How does a protein grip a surface where oily side chains sit right beside charged ones? On this target, a ribosomal protein S18 acetylase RimI-like enzyme from Weeksellaceae, a helix and a neighboring strand present leucine, valine and phenylalanine, with lysine, arginine and glutamate close by. A binder has to cover the nonpolar part without stripping water from charges that it cannot compensate.

The target sequence: MEVIFAKTRNEMNVEYIHDYLTTSYWNKGITLEKVQKCIDNSLNFGIFINQKQIGYARVLTDFVRFAYLMDVFIDPNQQGRGYGKLLMEYVLEDEELKSLPGMLLATKDAHSLYEKFGFKKFTEENNSKFMILKRPD

The starting nanobody: EVQLVESGGGLVQAGESLRLSCAASGSSSRLYYFGWYRQPPGKQREGVAAIIDDITIEYAESVKGRFAISKANAKNTVYLQMNSLRPEDTAVYYCKVIKAGKNYWGQGTQVTVSS

Predicted structure:
Amino acid sequence: MEVIFAKTRNEMNVEYIHDYLTTSYWNKGITLEKVQKCIDNSLNFGIFINQKQIGYARVLTDFVRFAYLMDVFIDPNQQGRGYGKLLMEYVLEDEELKSLPGMLLATKDAHSLYEKFGFKKFTEENNSKFMILKRPD
Amino acid sequence: EVQLVESGGGLVQAGESLRLSCAASGSSSRLYYFGWYRQPPGKQREGVAAIIDDITIEYAESVKGRFAISKANAKNTVYLQMNSLRPEDTAVYYCKVIKAGKNYWGQGTQVTVSS
């Protein structure tokens, strides 16, 4: 019943995070070593119930201008219970992140969650400012 | 800064009812977690009930069927209806909210149930 939040790397359950990400649509097959490397180079945010991790988010940032929110998830057995909103609040109110100009993310199907927290889809005008380099498989 | 004020505690006889209130103030954004906890004499604080995002309601096994948590959406006020009170329900009752990953606690309200 006790809900706890943490953001130090050592508090993250790397194996748990890997087990989820390696079956996710955006990181299928990611190795444990690569997950550890992502953790080592990002701000990490965890949500725990009774000392077990039930959710995760990470932010890649230079602490000055750029922030990109990635790998947001809640344990499938705990989804639809409001924990995603608690995690998002924890991330967005972080003192280092909320001082930045903004934050980007990409999502396949969670637009309504992020819109509740003030994220907006790019307008046509804003889209023209971004370019992508796609590498072949 | 979030502030919590509990009220509604008191002295009652076993089998009676009390209703606790907790008013939360000082948050400019929505609060997603409201919980009731209690600390019996000489014991550690324990969870009693929680309501999360107005969707999830949880109870400690010892109070299921006797206690009910509810929330007044317009005022950030949470209630704990305590029915069929027993002497073992005697405790200081605390309200808790979570804001930006931090726990905020009220000062507590004493509930004493005499046999």

Every structure and outcome here is computed rather than measured, and reflects how a predictive model judges each variant's interface. Numbering runs sequentially along each chain, with no antibody scheme applied. Each candidate is made from the best design so far, the parent sequence, and compared with it.

Q: What happens with I57V/K99Y, which trims a side chain in the binder's CDR2 loop and trades a charge for a ring in CDR3?

A: The pair is predicted to be beneficial and is carried forward. Binder Lys99 forms a salt bridge with target Glu89, whereas Tyr99 lies against both Glu89 and Glu93, a helical turn apart. Binder position 57 has no steady contact either way, so the ring is the likelier contributor. The gain comes even though binder Glu58 loses its salt bridge to target Arg81 and binder Ile98 leaves target Leu86.

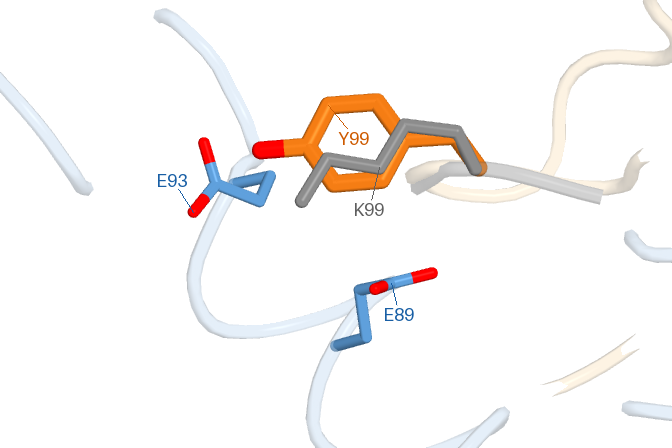
K99Y beside target Glu89 and Glu93, with the old side chain gray, the new one orange and target residues blue. Only one of the repeated predictions is pictured each time, with dashes for its possible hydrogen bonds; only those that persist from model to model count as bonds in the text.

Q: How does T56E/K96R fare?

A: It is strongly disfavored by the calculation. Binder Thr56 hydrogen-bonds to the backbone of target Arg81, in a loop; glutamate keeps the contact but loses the bond. In CDR3, Lys96 pairs with target Glu2, while arginine merely grazes target Val3. Charges that look complementary need not form a salt bridge.

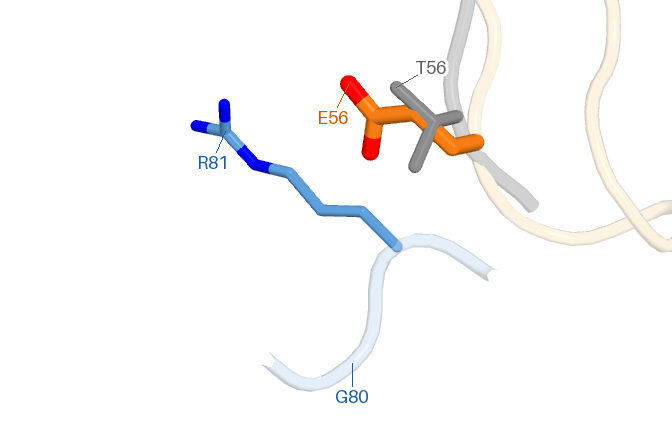
T56E with target Gly80 and Arg81.

Q: What about I52V/I98P, replacing an isoleucine in each of CDR2 and CDR3?

A: This candidate is far less likely to bind, by the model, which cannot place it reliably. In the parent sequence, Ile52 covers target Gly82 and Tyr83, and Ile98 covers Val3 and Phe5 on the target's strand. Proline restricts the backbone and may distort CDR3, though the two effects are not separated.

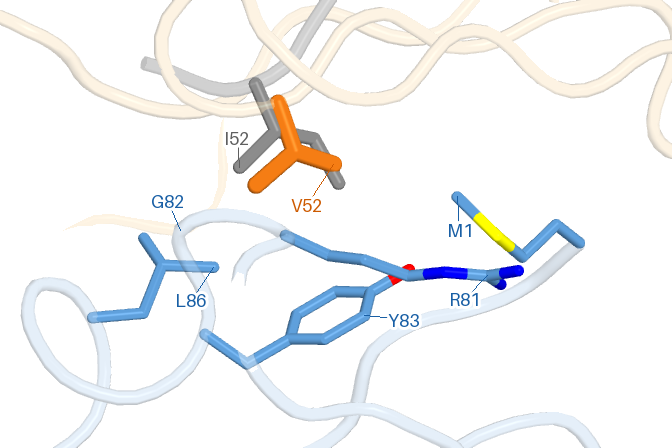
I52V among target Gly82, Tyr83 and Leu86.

Q: Does L31F/I55V, exchanging nonpolar residues in CDR1 and CDR2, make a difference?

A: It outperforms in silico and becomes the parent sequence. Binder Ile55 only brushes target Gly80, but the shorter valine settles against Arg81. Neither residue at binder position 31 makes a steady contact. Binder Tyr32 also gains contact with target Glu89, and Ile98 returns to target Leu86, suggesting a small adjustment in how the loops sit.

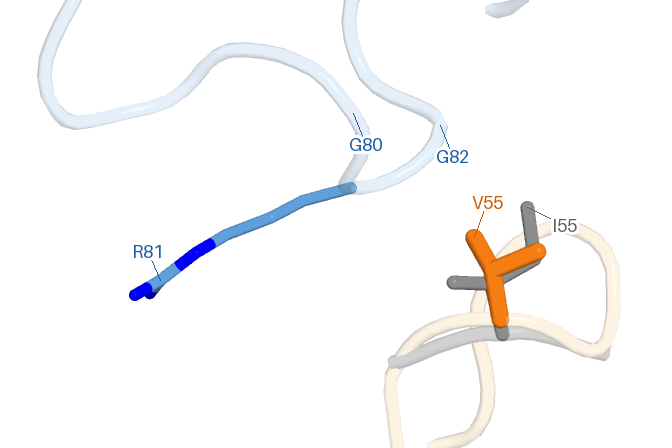
I55V beside target Gly80, Arg81 and Gly82.

Q: And Y33V/I98M, with a smaller residue in CDR1 and a more flexible one in CDR3?

A: It is predicted to be strongly deleterious. Binder Val33 still meets target Leu86, as the tyrosine does. Met98 keeps target Val3 and Phe5 but loses Leu86. Both changes plausibly thin the cover over this nonpolar patch.

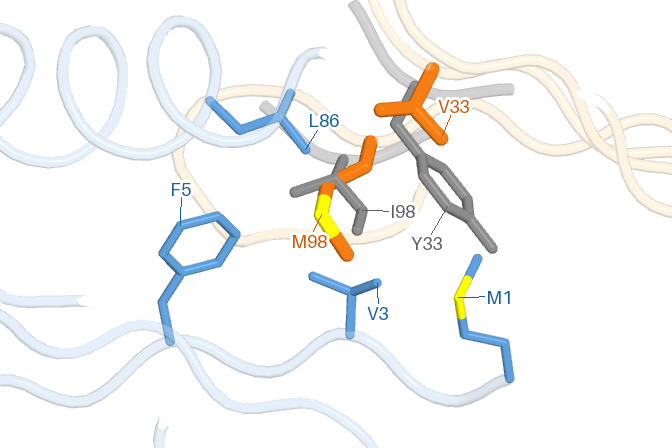
Y33V and I98M with target Val3, Phe5 and Leu86.

Q: What follows from I52D/G101V?

A: The calculation heavily disfavors it and yields no dependable complex. Aspartate puts a charge where binder Ile52 rests on target Gly82 and Tyr83, and burying that charge is probably costly. Valine adds bulk where binder Gly101 skims target Phe5 and Tyr90.

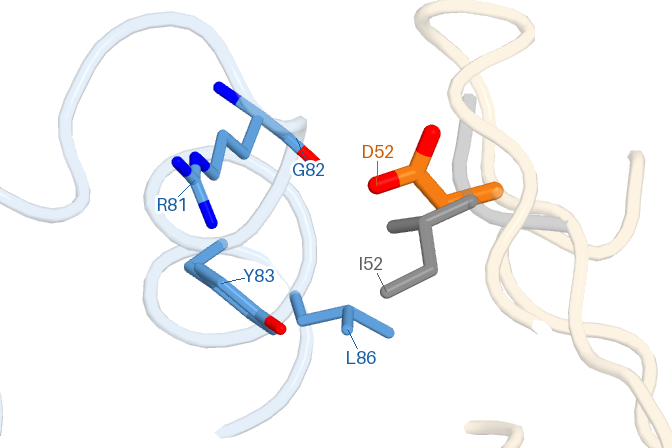
I52D laid onto the parent sequence's pose, near target Gly82, Tyr83 and Leu86.

Q: Suppose two tyrosines are pared back, as in Y33F/Y99A?

A: The candidate underperforms in silico. Binder Phe33 retains target Leu86. Tyr99, however, lies along target Glu89 and Glu93 and hydrogen-bonds to the latter, while alanine scarcely reaches Glu89. That loss seems the likelier cause, and new polar contacts with target Met1, Val3 and Arg81 do not rescue the design.

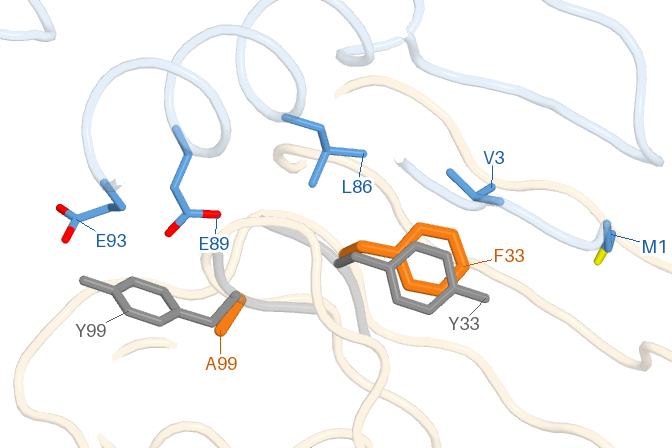
Y33F and Y99A with target Leu86, Glu89 and Glu93.

Q: How about Y32G/G101R, which adds a glycine to CDR1 and takes one from CDR3?

A: By the model, it is much less likely to bind, and its placement is uncertain. Binder Tyr32 spans target Lys85, Leu86, Glu89 and Phe117, a surface that glycine has no side chain to cover. Arg101 may also crowd target Phe5 and Tyr90.

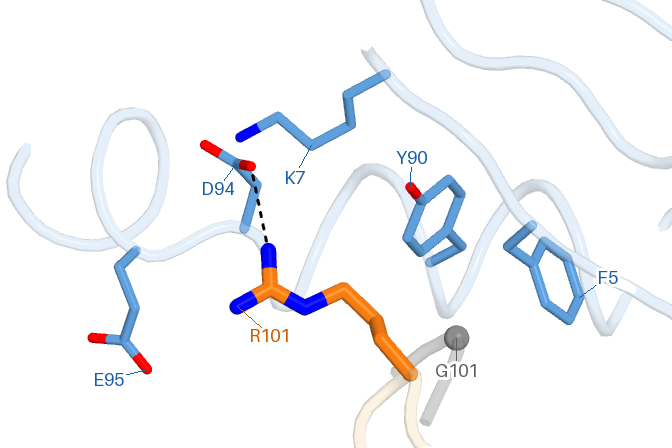
G101R near target Phe5, Tyr90, Asp94 and Glu95.

Q: What does enlarging two CDR3 residues through I98F/A100K do?

A: It is predicted to be highly deleterious, with no trustworthy arrangement of the chains. In the parent sequence, Ile98 fits against target Val3, Phe5 and Leu86, while Ala100 touches target Glu93 and bonds through its backbone to Glu89. Larger side chains may prevent so close an approach.

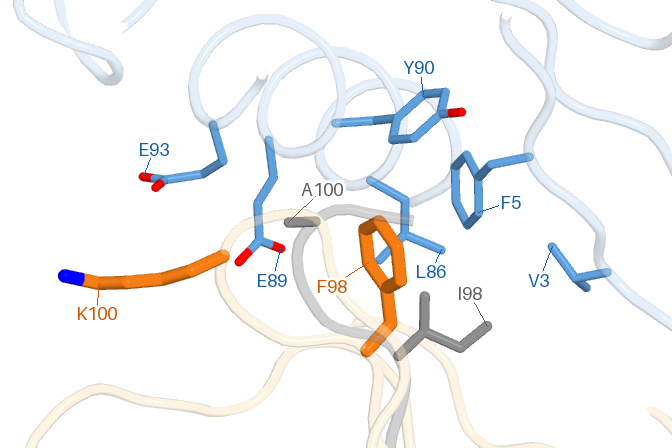
I98F and A100K with target Val3, Phe5, Glu89 and Glu93.

Q: Where does Y33M/I52D leave the design?

A: It underperforms badly in silico. Binder Met33 reaches beyond target Leu86 to Gly82 and Tyr83, but Asp52 gives up isoleucine's close fit and hovers by the target loop. Binder Val55 loses its contact with target Arg81, and Thr56 its hydrogen bond there. New salt bridges to target Lys85 and Arg81 apparently cannot compensate for an unseated CDR2.

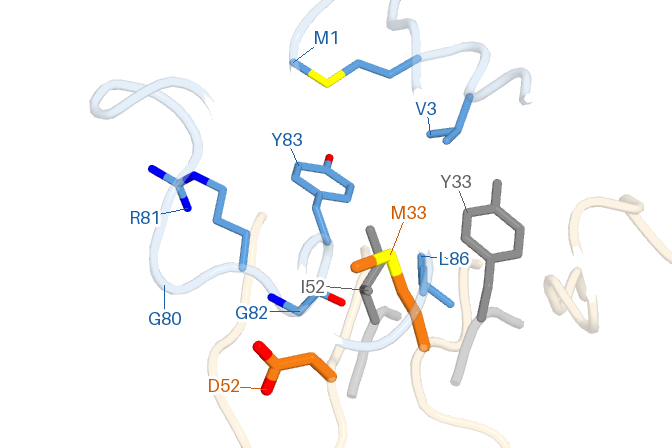
Y33M and I52D with target Arg81, Gly82, Tyr83 and Leu86.

Q: What if Y32R/D53T makes the binder more positive?

A: It is disfavored by the calculation. Binder Arg32 keeps target Lys85 and Phe117 and forms a salt bridge with Glu89, but loses Leu86, as does binder Ile98. Thr53 touches target Gly82 and Lys85 without aspartate's salt bridge to that lysine. Trading one ion pair for another while uncovering nonpolar surface appears to be a poor exchange.

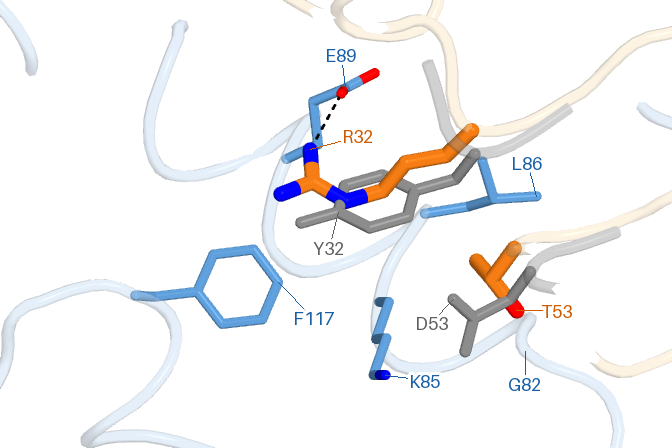
Y32R and D53T with target Lys85, Leu86, Glu89 and Phe117.

Q: How is Y33V/G101Y received, with a tyrosine removed from CDR1 and another placed in CDR3?

A: It is strongly disfavored by the calculation, and no reliable binding geometry emerges. The binder loses its ring at target Leu86 and gains one near target Phe5 and Tyr90. Either change could be responsible.

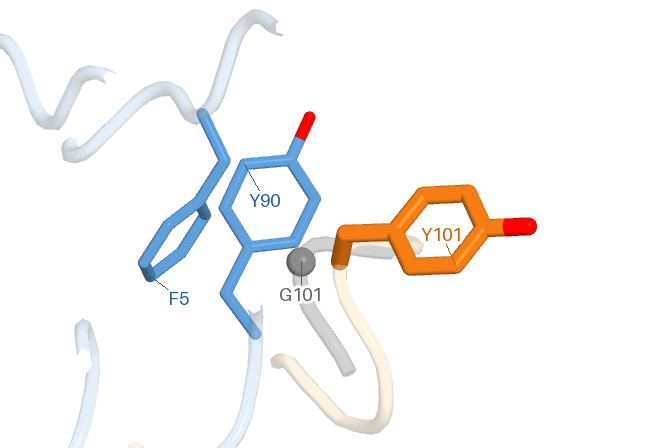
G101Y beside target Phe5 and Tyr90.

Q: What comes of I52F/T56Q, two larger side chains in CDR2?

A: The pair is predicted to be deleterious. Binder Phe52 keeps target Tyr83 but shifts from Gly82 to Arg81. Gln56 lacks threonine's bond to the target backbone and only skims Gly80, while binder Val55 loses target Arg81. The ring may be too bulky to sit where isoleucine does.

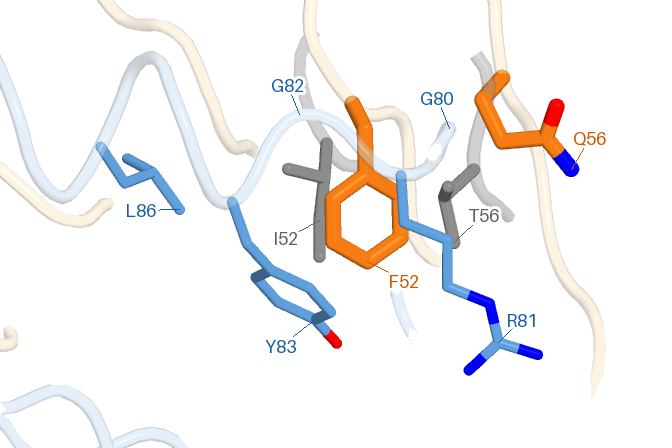
I52F and T56Q with target Gly80, Arg81, Gly82 and Tyr83.

Q: And I52V/Y99K, which shortens one side chain and restores a starting lysine?

A: It is less likely to bind, by the model. Binder Val52 preserves the contacts with target Gly82 and Tyr83. Lys99 regains its salt bridge to target Glu89 but forfeits tyrosine's contact and hydrogen bond with Glu93. This supports the inference that spanning both glutamates matters more than pairing with one.

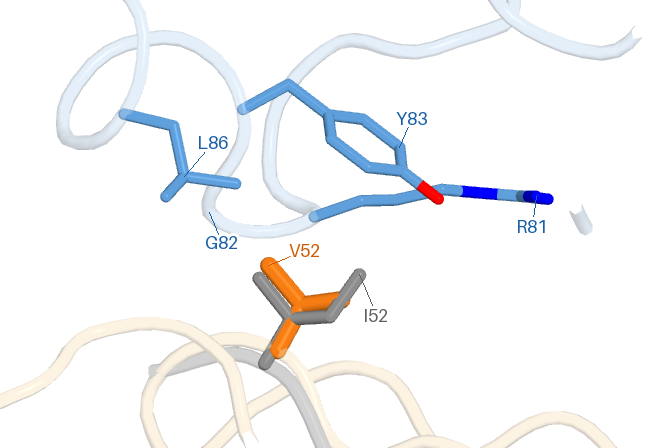
I52V with target Arg81, Gly82, Tyr83 and Leu86.

Q: What is the effect of T56I/E58D, which removes a hydroxyl and shortens an acid in CDR2?

A: It is favored by the calculation, and both changes join the parent sequence. Binder Glu58 only grazes target Met1, Arg81 and Tyr83, whereas Asp58 rests against Met1 and hydrogen-bonds to its backbone. Binder Val57 now meets Met1 too, and Ile52 picks up target Leu86 as Tyr32 and Ile98 release it. These gains seem to outweigh what happens at binder position 56, where isoleucine loses the backbone bond and most of the contact with target Arg81.

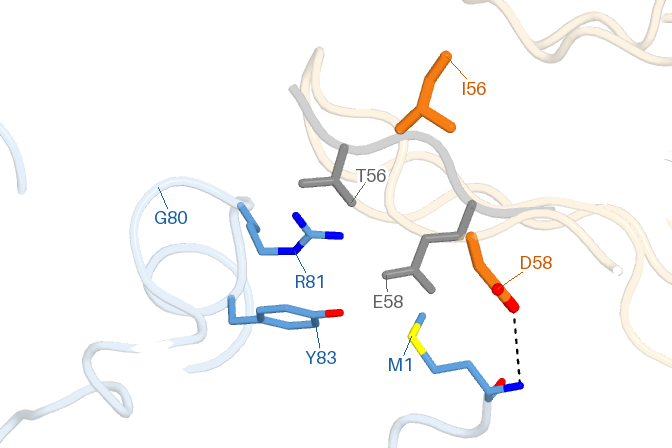
T56I and E58D with target Met1, Arg81 and Tyr83.

Q: What if valine and isoleucine trade places in I52V/V57I?

A: The swap is predicted to be neutral, so the parent sequence stays. Binder Val52 keeps target Gly82 and Leu86 but lets go of Tyr83, which binder Ile57 now touches along with target Met1. One side chain plausibly covers for the other.

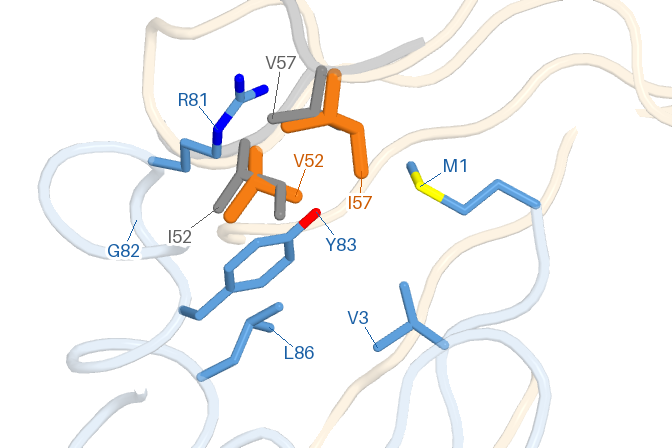
I52V and V57I with target Met1, Gly82, Tyr83 and Leu86.

Q: How do two added aromatic residues, V57W/A100Y, perform?

A: They underperform by a wide margin in silico. Binder Trp57 extends from target Met1 to Ile49 and Tyr83, hydrogen-bonding to the latter. Tyr100 keeps its backbone bond to target Glu89 and lies on Glu89 and Glu93, but binder Tyr99 loses its hold on both. The new tyrosine may displace its neighbor, so local gains can conceal a larger loss.

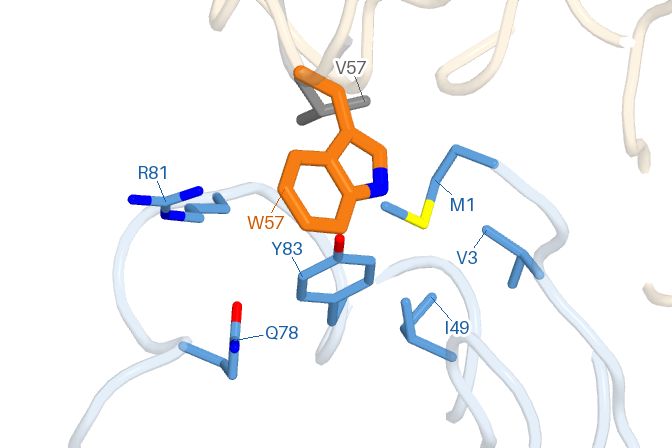
V57W near target Met1, Ile49 and Tyr83.

Q: What results from Y32G/V55F, taking a ring from CDR1 and giving one to CDR2?

A: It is predicted to be severely deleterious. Binder Tyr32 contacts target Lys85, Glu89 and Phe117, while glycine manages only a faint touch on Leu86. Phe55 keeps target Arg81 and adds Gly80, so the missing tyrosine is the more plausible cause.

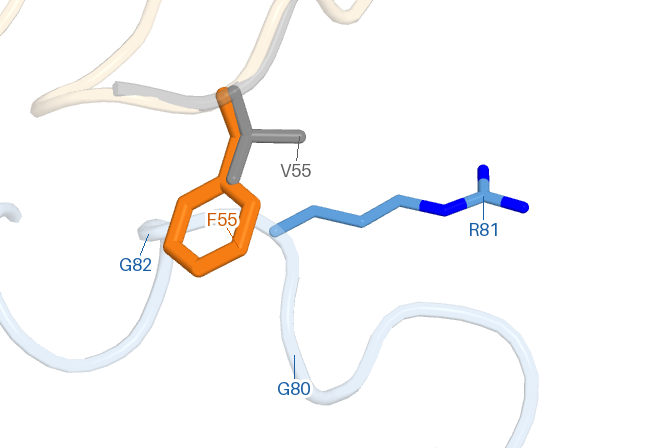
V55F beside target Gly80, Arg81 and Gly82.

The best design overall carries L31F/I55V/T56I/I57V/E58D/K99Y. Its modelled interface is confident, and it is predicted to be far more likely to bind than the starting nanobody.

Its sequence: EVQLVESGGGLVQAGESLRLSCAASGSSSRFYYFGWYRQPPGKQREGVAAIIDDVIVDYAESVKGRFAISKANAKNTVYLQMNSLRPEDTAVYYCKVIYAGKNYWGQGTQVTVSS

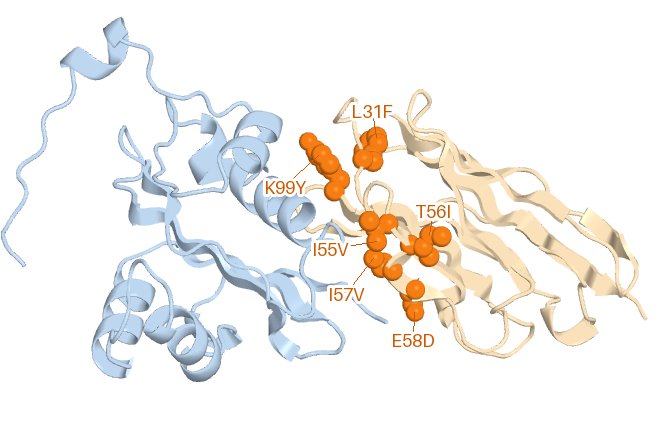
The whole final complex, with the target pale blue, the binder pale orange and side chains that differ from the start as orange spheres.

So what does this target want? The changes all come in pairs, so preferences at single positions remain inferences. Along the target's helix, the predictions favor aromatic binder residues: Tyr32 across Lys85, Glu89 and nearby Phe117, Tyr33 on Leu86, and Tyr99 along Glu89 and Glu93. Tyrosine suits such a surface because its ring can lie on the carbon stems of charged residues while its hydroxyl remains free to hydrogen-bond.

For the nonpolar patches, they favor branched aliphatic side chains, with binder Ile52 over target Gly82, Tyr83 and Leu86, and binder Ile98 over target Val3 and Phe5. At the edges, the favored design uses short residues: Asp53 pairing with target Lys85, Val55 on target Arg81, Val57 and Asp58 at target Met1, and Ala100 offering its backbone to target Glu89.

The predictions go against candidates that strip the ring from binder position 32, 33 or 99, put a charge or a ring at 52, replace Ile98, or enlarge Ala100 or Gly101. They favor keeping a close fit over gaining a salt bridge at its expense.